Tuning a nanobody against Daphnia CB1 cannabinoid receptor-interacting protein 1

The target is CB1 cannabinoid receptor-interacting protein 1 from Daphnia, possibly just one domain of it, and the binder is a 117-residue nanobody.

Target sequence: MGSFRLTLSLHKEPDNKPVFCKVDGQRFAQPRTVKFLADSKYRVDVNIRPAKTVRGIAVMEKSLEVTDNSSKLEDENASSYSAQFQLDNLQPSKKGQRESVSLHVKVNTFTTTLQIKIYKANSTQHCDWGTTVHSIEYECHTDQQNNSIKIVKDTFR

Starting nanobody: QVQLQESGGGLVQPGGSLRLSCAASGSISYIDEMGWYRQAPGKQREPVAISDSSGHTVYAEPVKGRFTISRDNAQNKVYLQMNSLKPEDTAVYYCWLEDDDTNEISWGQGTQVTVSS

Co-folded model of the target and the binder:
Amino acid sequence: MGSFRLTLSLHKEPDNKPVFCKVDGQRFAQPRTVKFLADSKYRVDVNIRPAKTVRGIAVMEKSLEVTDNSSKLEDENASSYSAQFQLDNLQPSKKGQRESVSLHVKVNTFTTTLQIKIYKANSTQHCDWGTTVHSIEYECHTDQQNNSIKIVKDTFR
Amino acid sequence: QVQLQESGGGLVQPGGSLRLSCAASGSISYIDEMGWYRQAPGKQREPVAISDSSGHTVYAEPVKGRFTISRDNAQNKVYLQMNSLKPEDTAVYYCWLEDDDTNEISWGQGTQVTVSS
């Protein structure tokens, strides 16, 4: 009944570089680990097909100021939103560890968790290299019983 | 502290091949990513190839299909097989690694590769 595709993209500001990941395989809970640089600002872009109204975006439980970019799209059956967040006061990841970052998009309720590694602020050459994450594509179904969203598939592109 | 030593550079004709080696020694706990960067005269250091701990590899676009990275975890070595070399591959090639247990990134001193007709 209610299915849609939600696509996330992450870019480091101000140079608009995409984020990168490494493939950890079975070593951690998720096979891929997204690289983040400490003390850096990022932009999350949310694209939804068919179009839906997003009432909020939160990263790490912090609500963000959302920009609606849908009027810039040529496809009226799509919506586009963006928000910025910073990794202030987060320490680089510790020995042999990966962190988890929650992301919430208020289209009803969409929730996902990314496995990440936080690099020291001076490690840009290392953080900004690896497998490029152009986007993460989520196939979603609306659960009418709970007025919520079920993610049936996610794909790194 | 980790020391990295590159070898295998040299002068080669266009279309030729070289194999670079890098040996890691010292206080190594867990090698996560290993790889190669290069720096041509007048240019910034750029990535060439990465091999991560899962055996996944990533190549820069200019070298895809021509270069192959491999690693020997038992000997803490990484290799770069460079085939079909072009003059634009001329650079100093640097080995690097990430020790996931210390979050330290180590660099070698580099080895010169010159491709000239």

Numbering is sequential along each chain and follows no antibody scheme. The site on the target is rich in positive charge, with K22, R27, K35, R98 and K117 near the acidic D24. It also offers the strand residue V23, a helical stretch carrying Q125 and H126, and a loop tryptophan, W129.

None of these binders has been made or tested, so all structures and binding effects are predictions. Each candidate adds one mutation to the template, meaning the best design so far.

The first candidate is I50→L in CDR2, where the isoleucine rests against target W129. Introduced into this binder, it is a predicted improvement for binding. Leucine touches the same tryptophan, so the contacts alone don't explain the gain, though moving the side chain's branch point outward may suit the ring better. L50 joins the template.

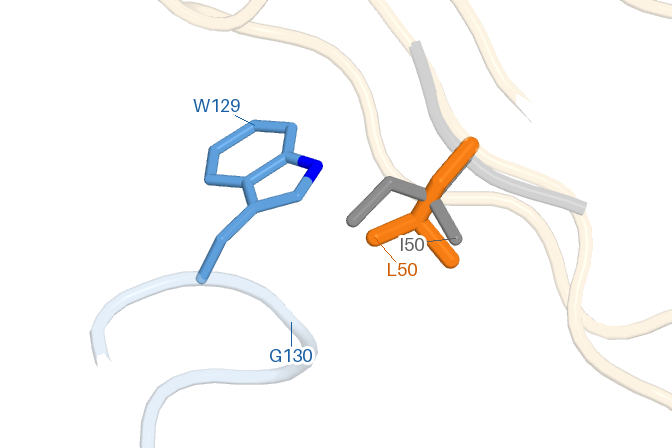
I50→L beside target W129 and G130, with the old side chain in gray, the new one in orange and target residues in blue. Each close-up shows one of several predicted models, with close polar atoms joined by dashes; the text counts only contacts that most of the models share.

In CDR1, E33→L replaces a glutamate that lies against target K22 and forms a salt bridge with K35. The mutation is predicted to weaken binding severely. No reliable bound arrangement emerges, so there are no new contacts to inspect. The likely problem is that leucine offers these lysines no compensating charge.

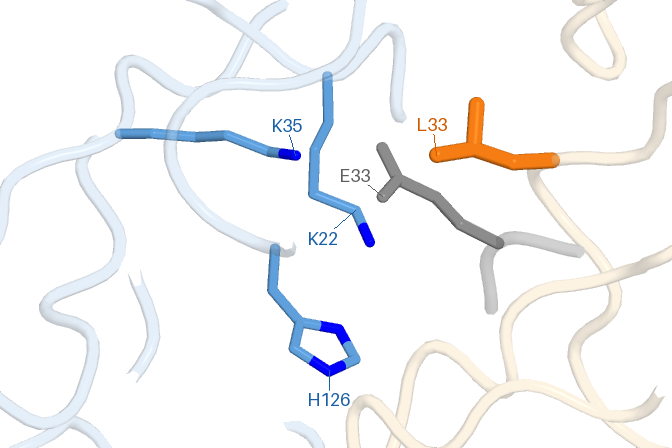
E33→L with target K22, K35 and H126.

Next door, D32→W removes an aspartate that pairs with target K22, R27 and R98, while sitting near the like-charged D24. Modelled binding worsens sharply, and the nanobody can't be placed with any certainty. The salt bridges probably far outweigh any repulsion from D24, and tryptophan's bulk may add to the damage.

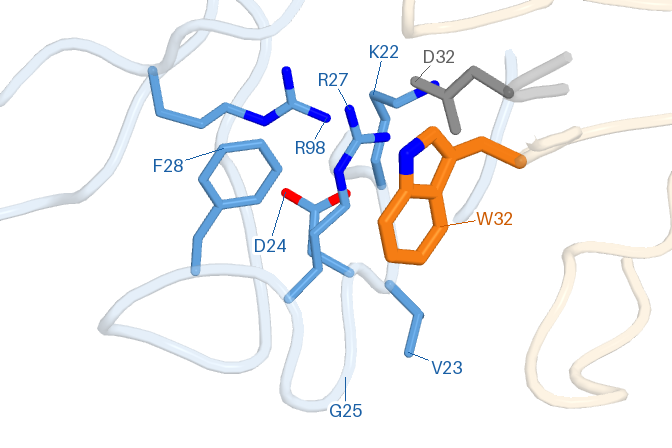
D32→W among target residues including K22, D24, R27 and R98.

D52→L changes a CDR2 aspartate that touches target V23 and hydrogen bonds to its backbone. For this variant, we'd expect binding to be weaker than the template's. Leucine contacts target K22 and V23, but its side chain cannot hydrogen bond. Covering a backbone polar group without giving it a partner is usually costly, and that may be the price here.

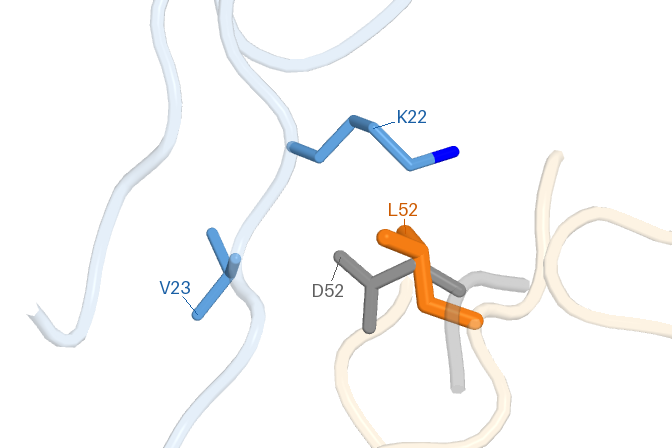
D52→L next to target K22 and V23.

V58→T alters a CDR2 valine lying across target W129, G130 and T131. The computed affinity declines. Threonine keeps the contacts with W129 and G130 but loses T131. Since the two side chains are nearly the same size, the likely cause is a hydroxyl sitting where a methyl packs better.

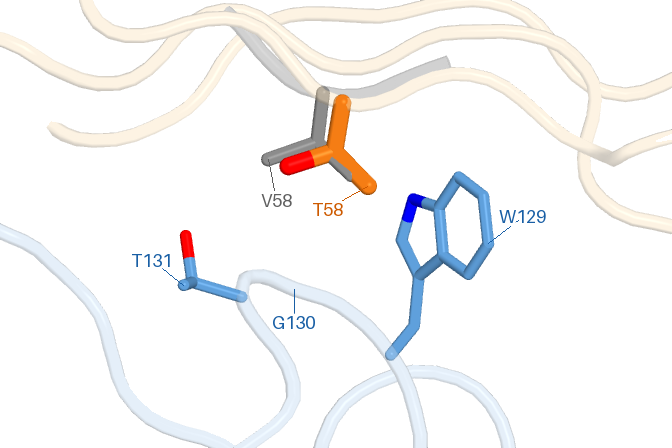
V58→T with target W129, G130 and T131.

S54→K replaces another CDR2 residue that touches target V23 and hydrogen bonds to its backbone. In this binder, the mutation is a predicted setback. Lysine finds no stable partner, binder D52 loses its own bond to V23, and binder D32 loses its bridge to target R98, although binder E33 trades packing on target K22 for a salt bridge. A long, positive side chain seems a poor substitute for a short hydroxyl beside this strand.

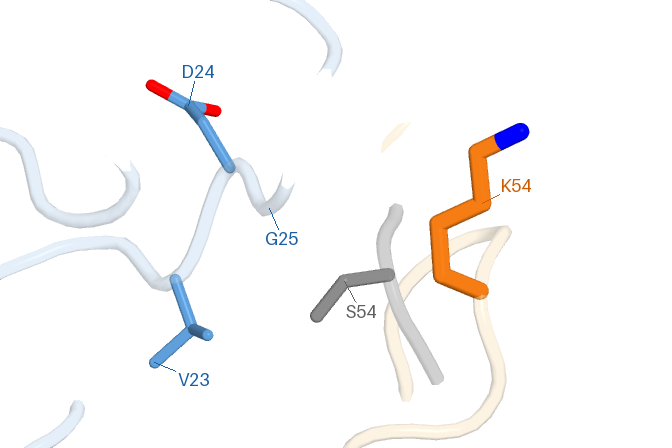
S54→K near target V23, D24 and G25.

Y30→N shrinks a CDR1 tyrosine that leans on target R27 and hydrogen bonds to it. This leaves predicted binding essentially unchanged. Asparagine only grazes the arginine, while binder S53 comes into contact with it. Either the tyrosine contributes little or the serine makes up the difference.

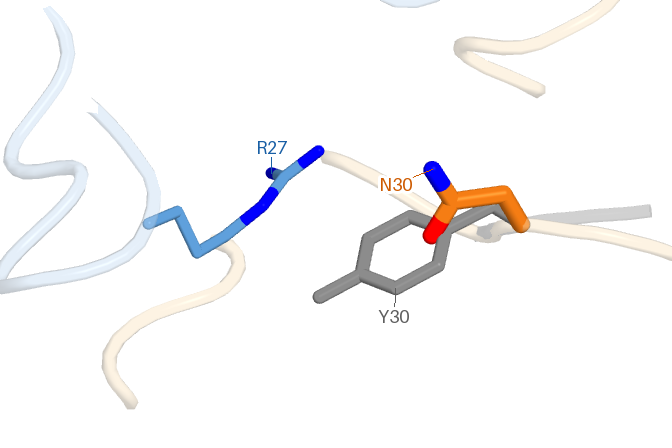
Y30→N beside target R27.

In CDR3, I105→Y swaps out an isoleucine that sits against target H126. Modelled binding holds. Tyrosine meets the same histidine, and its ring and hydroxyl pick up no new partner, which may be why nothing is gained. The template keeps its isoleucine.

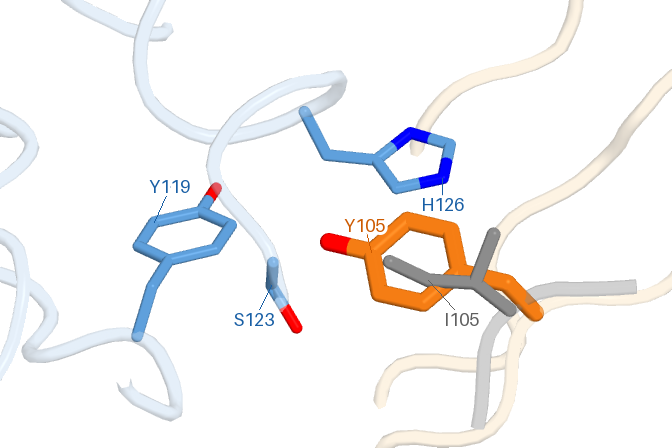
I105→Y with target Y119, S123 and H126.

S53→D puts a charge on a CDR2 position that only brushes target V23, D24 and R27. We'd expect this variant to bind more weakly than the template. The aspartate does form a salt bridge with R27, but it also lands near D24, and binder S54 stops packing against V23. Repulsion and disturbed packing probably cost more than the new bridge returns.

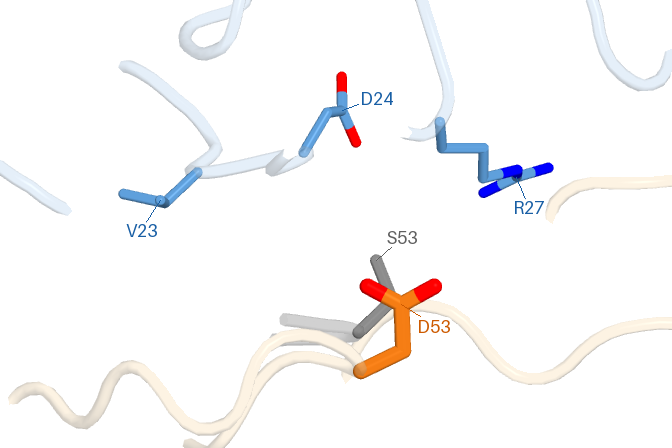
S53→D with target V23, D24 and R27.

D100→Y replaces a CDR3 aspartate that bridges to target R27, R98 and K117 and shares a backbone hydrogen bond with G96. The predicted affinity declines. Tyrosine lies against target R27, F28 and G96, but the salt bridges and backbone bond are gone. In such a basic patch, aromatic packing appears to be worth less than a negative charge.

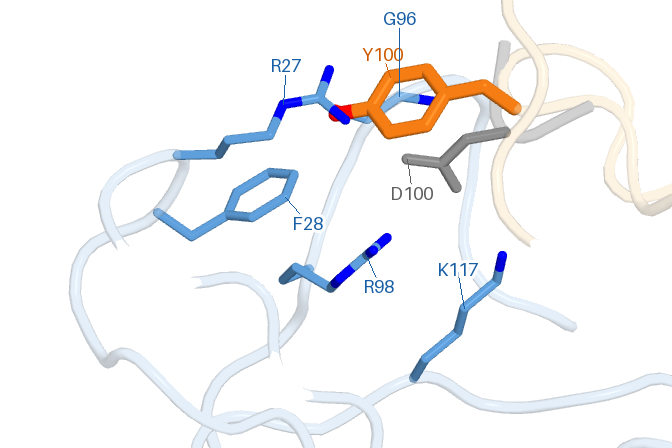
D100→Y among target R27, F28, G96, R98 and K117.

L50→M returns to the leucine resting on target W129. The mutation is a setback for computed binding. Methionine reaches target G130 as well as W129, and contacts shift elsewhere: binder E33 bridges to target K22 and binder N103 meets target K95, but binder D32 and D52 lose their bonds to target R98 and V23, respectively. The longer, more flexible chain may be nudging the whole interface.

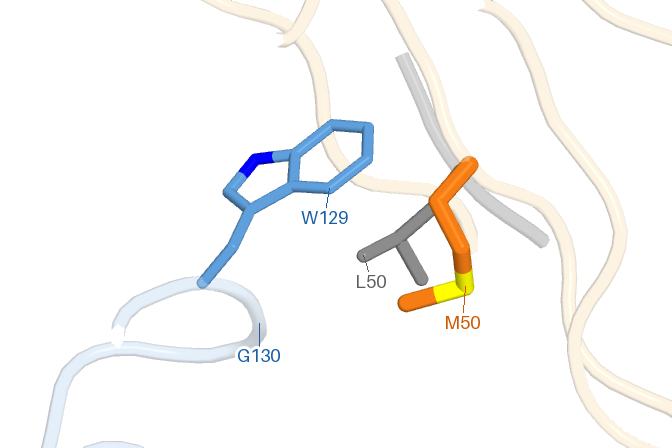
L50→M beside target W129 and G130.

L50→F puts an aromatic ring in place of that same leucine against target W129. This is predicted to weaken binding drastically, and no trustworthy complex results. Pairing two rings sounds attractive, but phenylalanine is probably too large and rigid here. With isoleucine and methionine also behind leucine, shape seems to matter more than hydrophobicity alone.

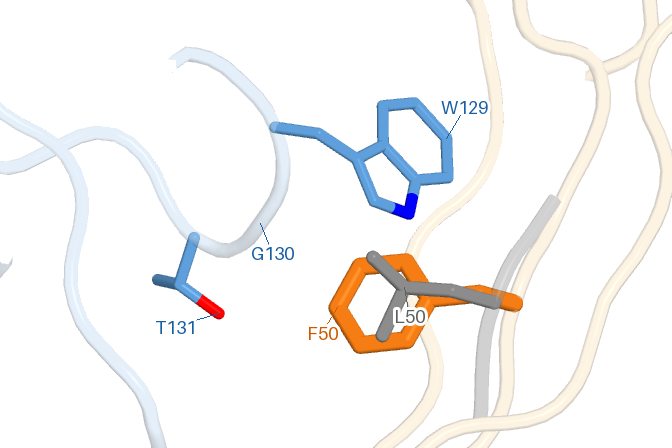
L50→F with target W129, G130 and T131.

Y30→R exchanges the tyrosine that contacts target R27 for another arginine. Predicted binding holds, even though this brings two positive charges close together. The position may be exposed enough for water to screen the repulsion.

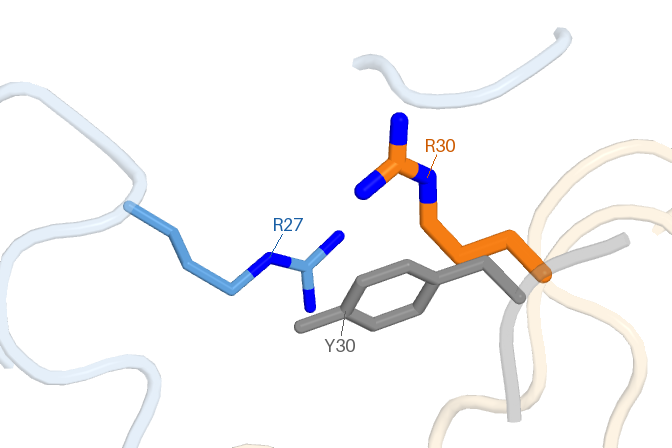
Y30→R next to target R27.

Y30→L substitutes a plain aliphatic side chain for the tyrosine and its hydrogen bond to target R27. We'd expect binding on par with the template's. Leucine hardly reaches the arginine, and binder S54 loses its packing against target V23. Polar, charged and nonpolar replacements all fare alike, suggesting that position 30 carries little of the binding. The tyrosine stays.

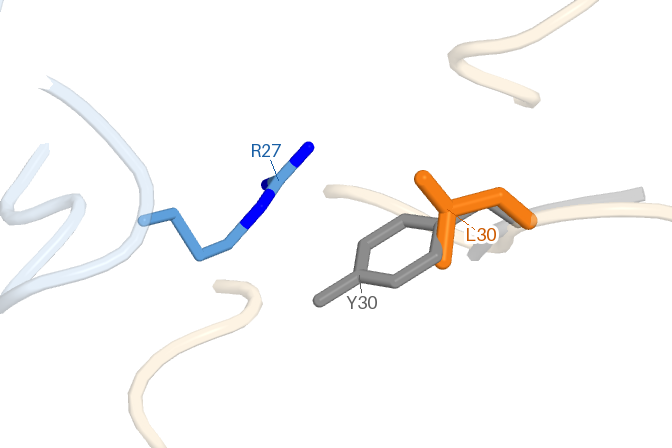
Y30→L alongside target R27.

W96→L trims a CDR3 tryptophan that presses on target H126. For this variant, the computed affinity improves. Leucine still contacts H126, binder E33 now packs against that histidine too, and the framework residues Y37 and R45 settle against target Q125. A plausible reading is that removing bulk lets the target's helix sit closer to the nanobody. The template now carries L50 and L96.

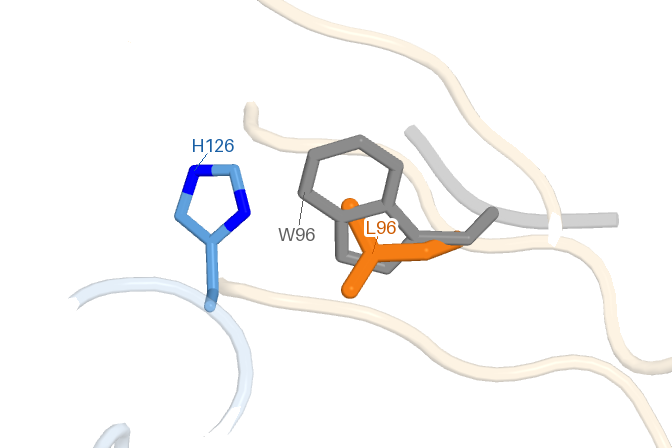
W96→L beside target H126.

D52→E lengthens the aspartate that hydrogen bonds to the backbone of target V23. Introduced into this template, it is predicted to be neutral for binding. Glutamate keeps the bond and touches target K22 and V23, while binder D32 and S54 give up their packing on those residues. Set beside the leucine result, this suggests that the hydrogen bond matters more than side-chain length. D52 is retained.

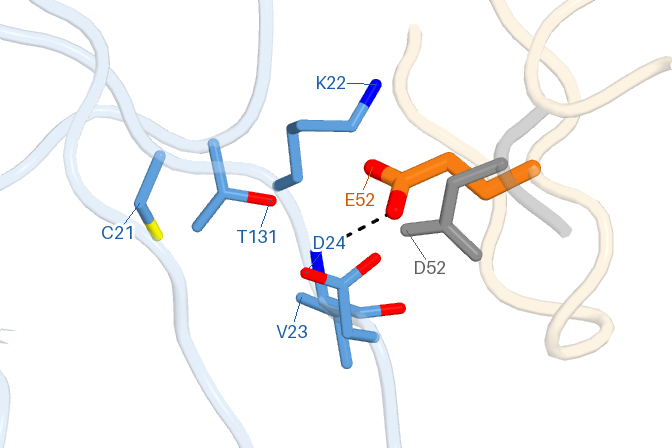
D52→E with target residues including K22, V23 and D24.

D101→Y changes a CDR3 aspartate that, in this template, only skims target R27, K95 and G96. The mutation leaves modelled binding about where it was. Tyrosine makes similarly faint contact with K95 and G96, and binder Y30 picks up a hydrogen bond to R27. The side chain at 101 probably engages too little to matter much, and the mutation is not kept.

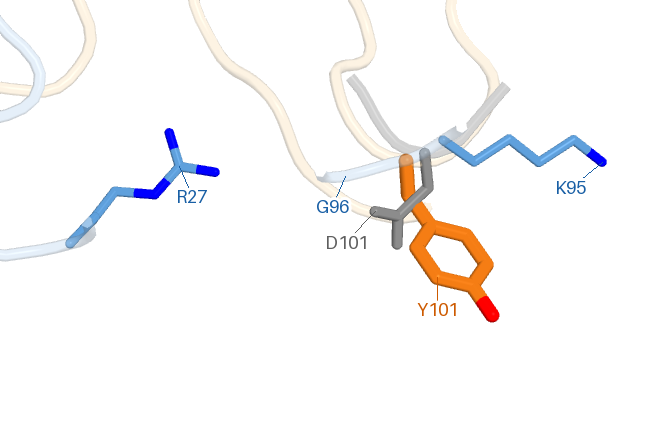
D101→Y near target R27, K95 and G96.

I105→P replaces the CDR3 isoleucine, which now touches both Y119 and H126 on the target. Predicted binding improves, and P105 enters the template. Proline itself contacts only H126. Elsewhere, binder Y30 and D32 gain a hydrogen bond and a salt bridge to target R27, and binder E33 bridges to target K22. In exchange, binder D100 and N103 lose their bonds to target K117, and binder W107 leaves target Q125. These trades give no clear explanation, but proline restricts the backbone as isoleucine and tyrosine cannot, so it may favor a loop shape that suits the site.

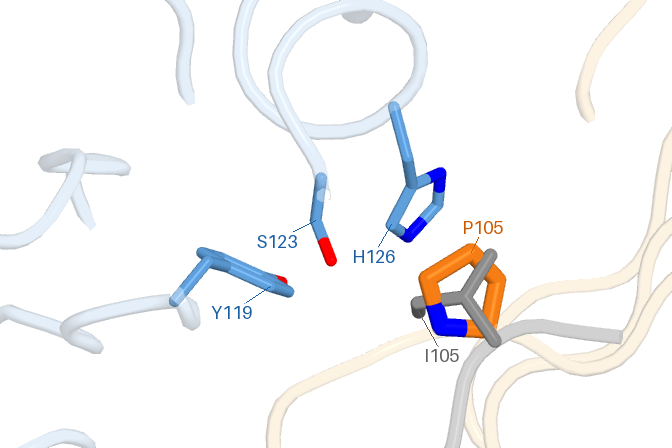
I105→P with target Y119, S123 and H126.

The best design overall combines I50→L, W96→L and I105→P, and it is predicted to bind far better than the starting nanobody.

Final sequence: QVQLQESGGGLVQPGGSLRLSCAASGSISYIDEMGWYRQAPGKQREPVALSDSSGHTVYAEPVKGRFTISRDNAQNKVYLQMNSLKPEDTAVYYCLLEDDDTNEPSWGQGTQVTVSS

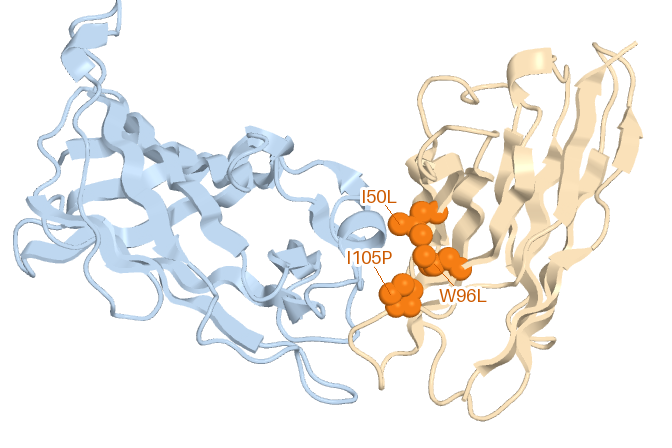
The whole final complex, with the target in pale blue, the binder in pale orange and the side chains that differ from the start as orange spheres.

For this target, the predictions favor a binder that meets the basic patch with acidic side chains. Binder D32, E33 and D100 supply them, and giving up either of the first two for a hydrophobic residue is especially damaging. Binder E98 also bridges to target K22 and K117, though no candidate probes it. Along the backbone of target V23, they favor hydrogen-bonding side chains: aspartate or glutamate at binder position 52, and serine at 54.

Against target W129 and H126, the preference is for modestly sized nonpolar residues, namely binder L50 and V58 at the tryptophan and L96 and P105 at the histidine. Binder positions 30 and 101 tolerate the replacements tried but gain nothing from them. The predictions argue against a longer or aromatic side chain at 50, tryptophan's bulk at 96, a hydroxyl at 58, lysine at 54, and a negative charge at 53, where target D24 is close by.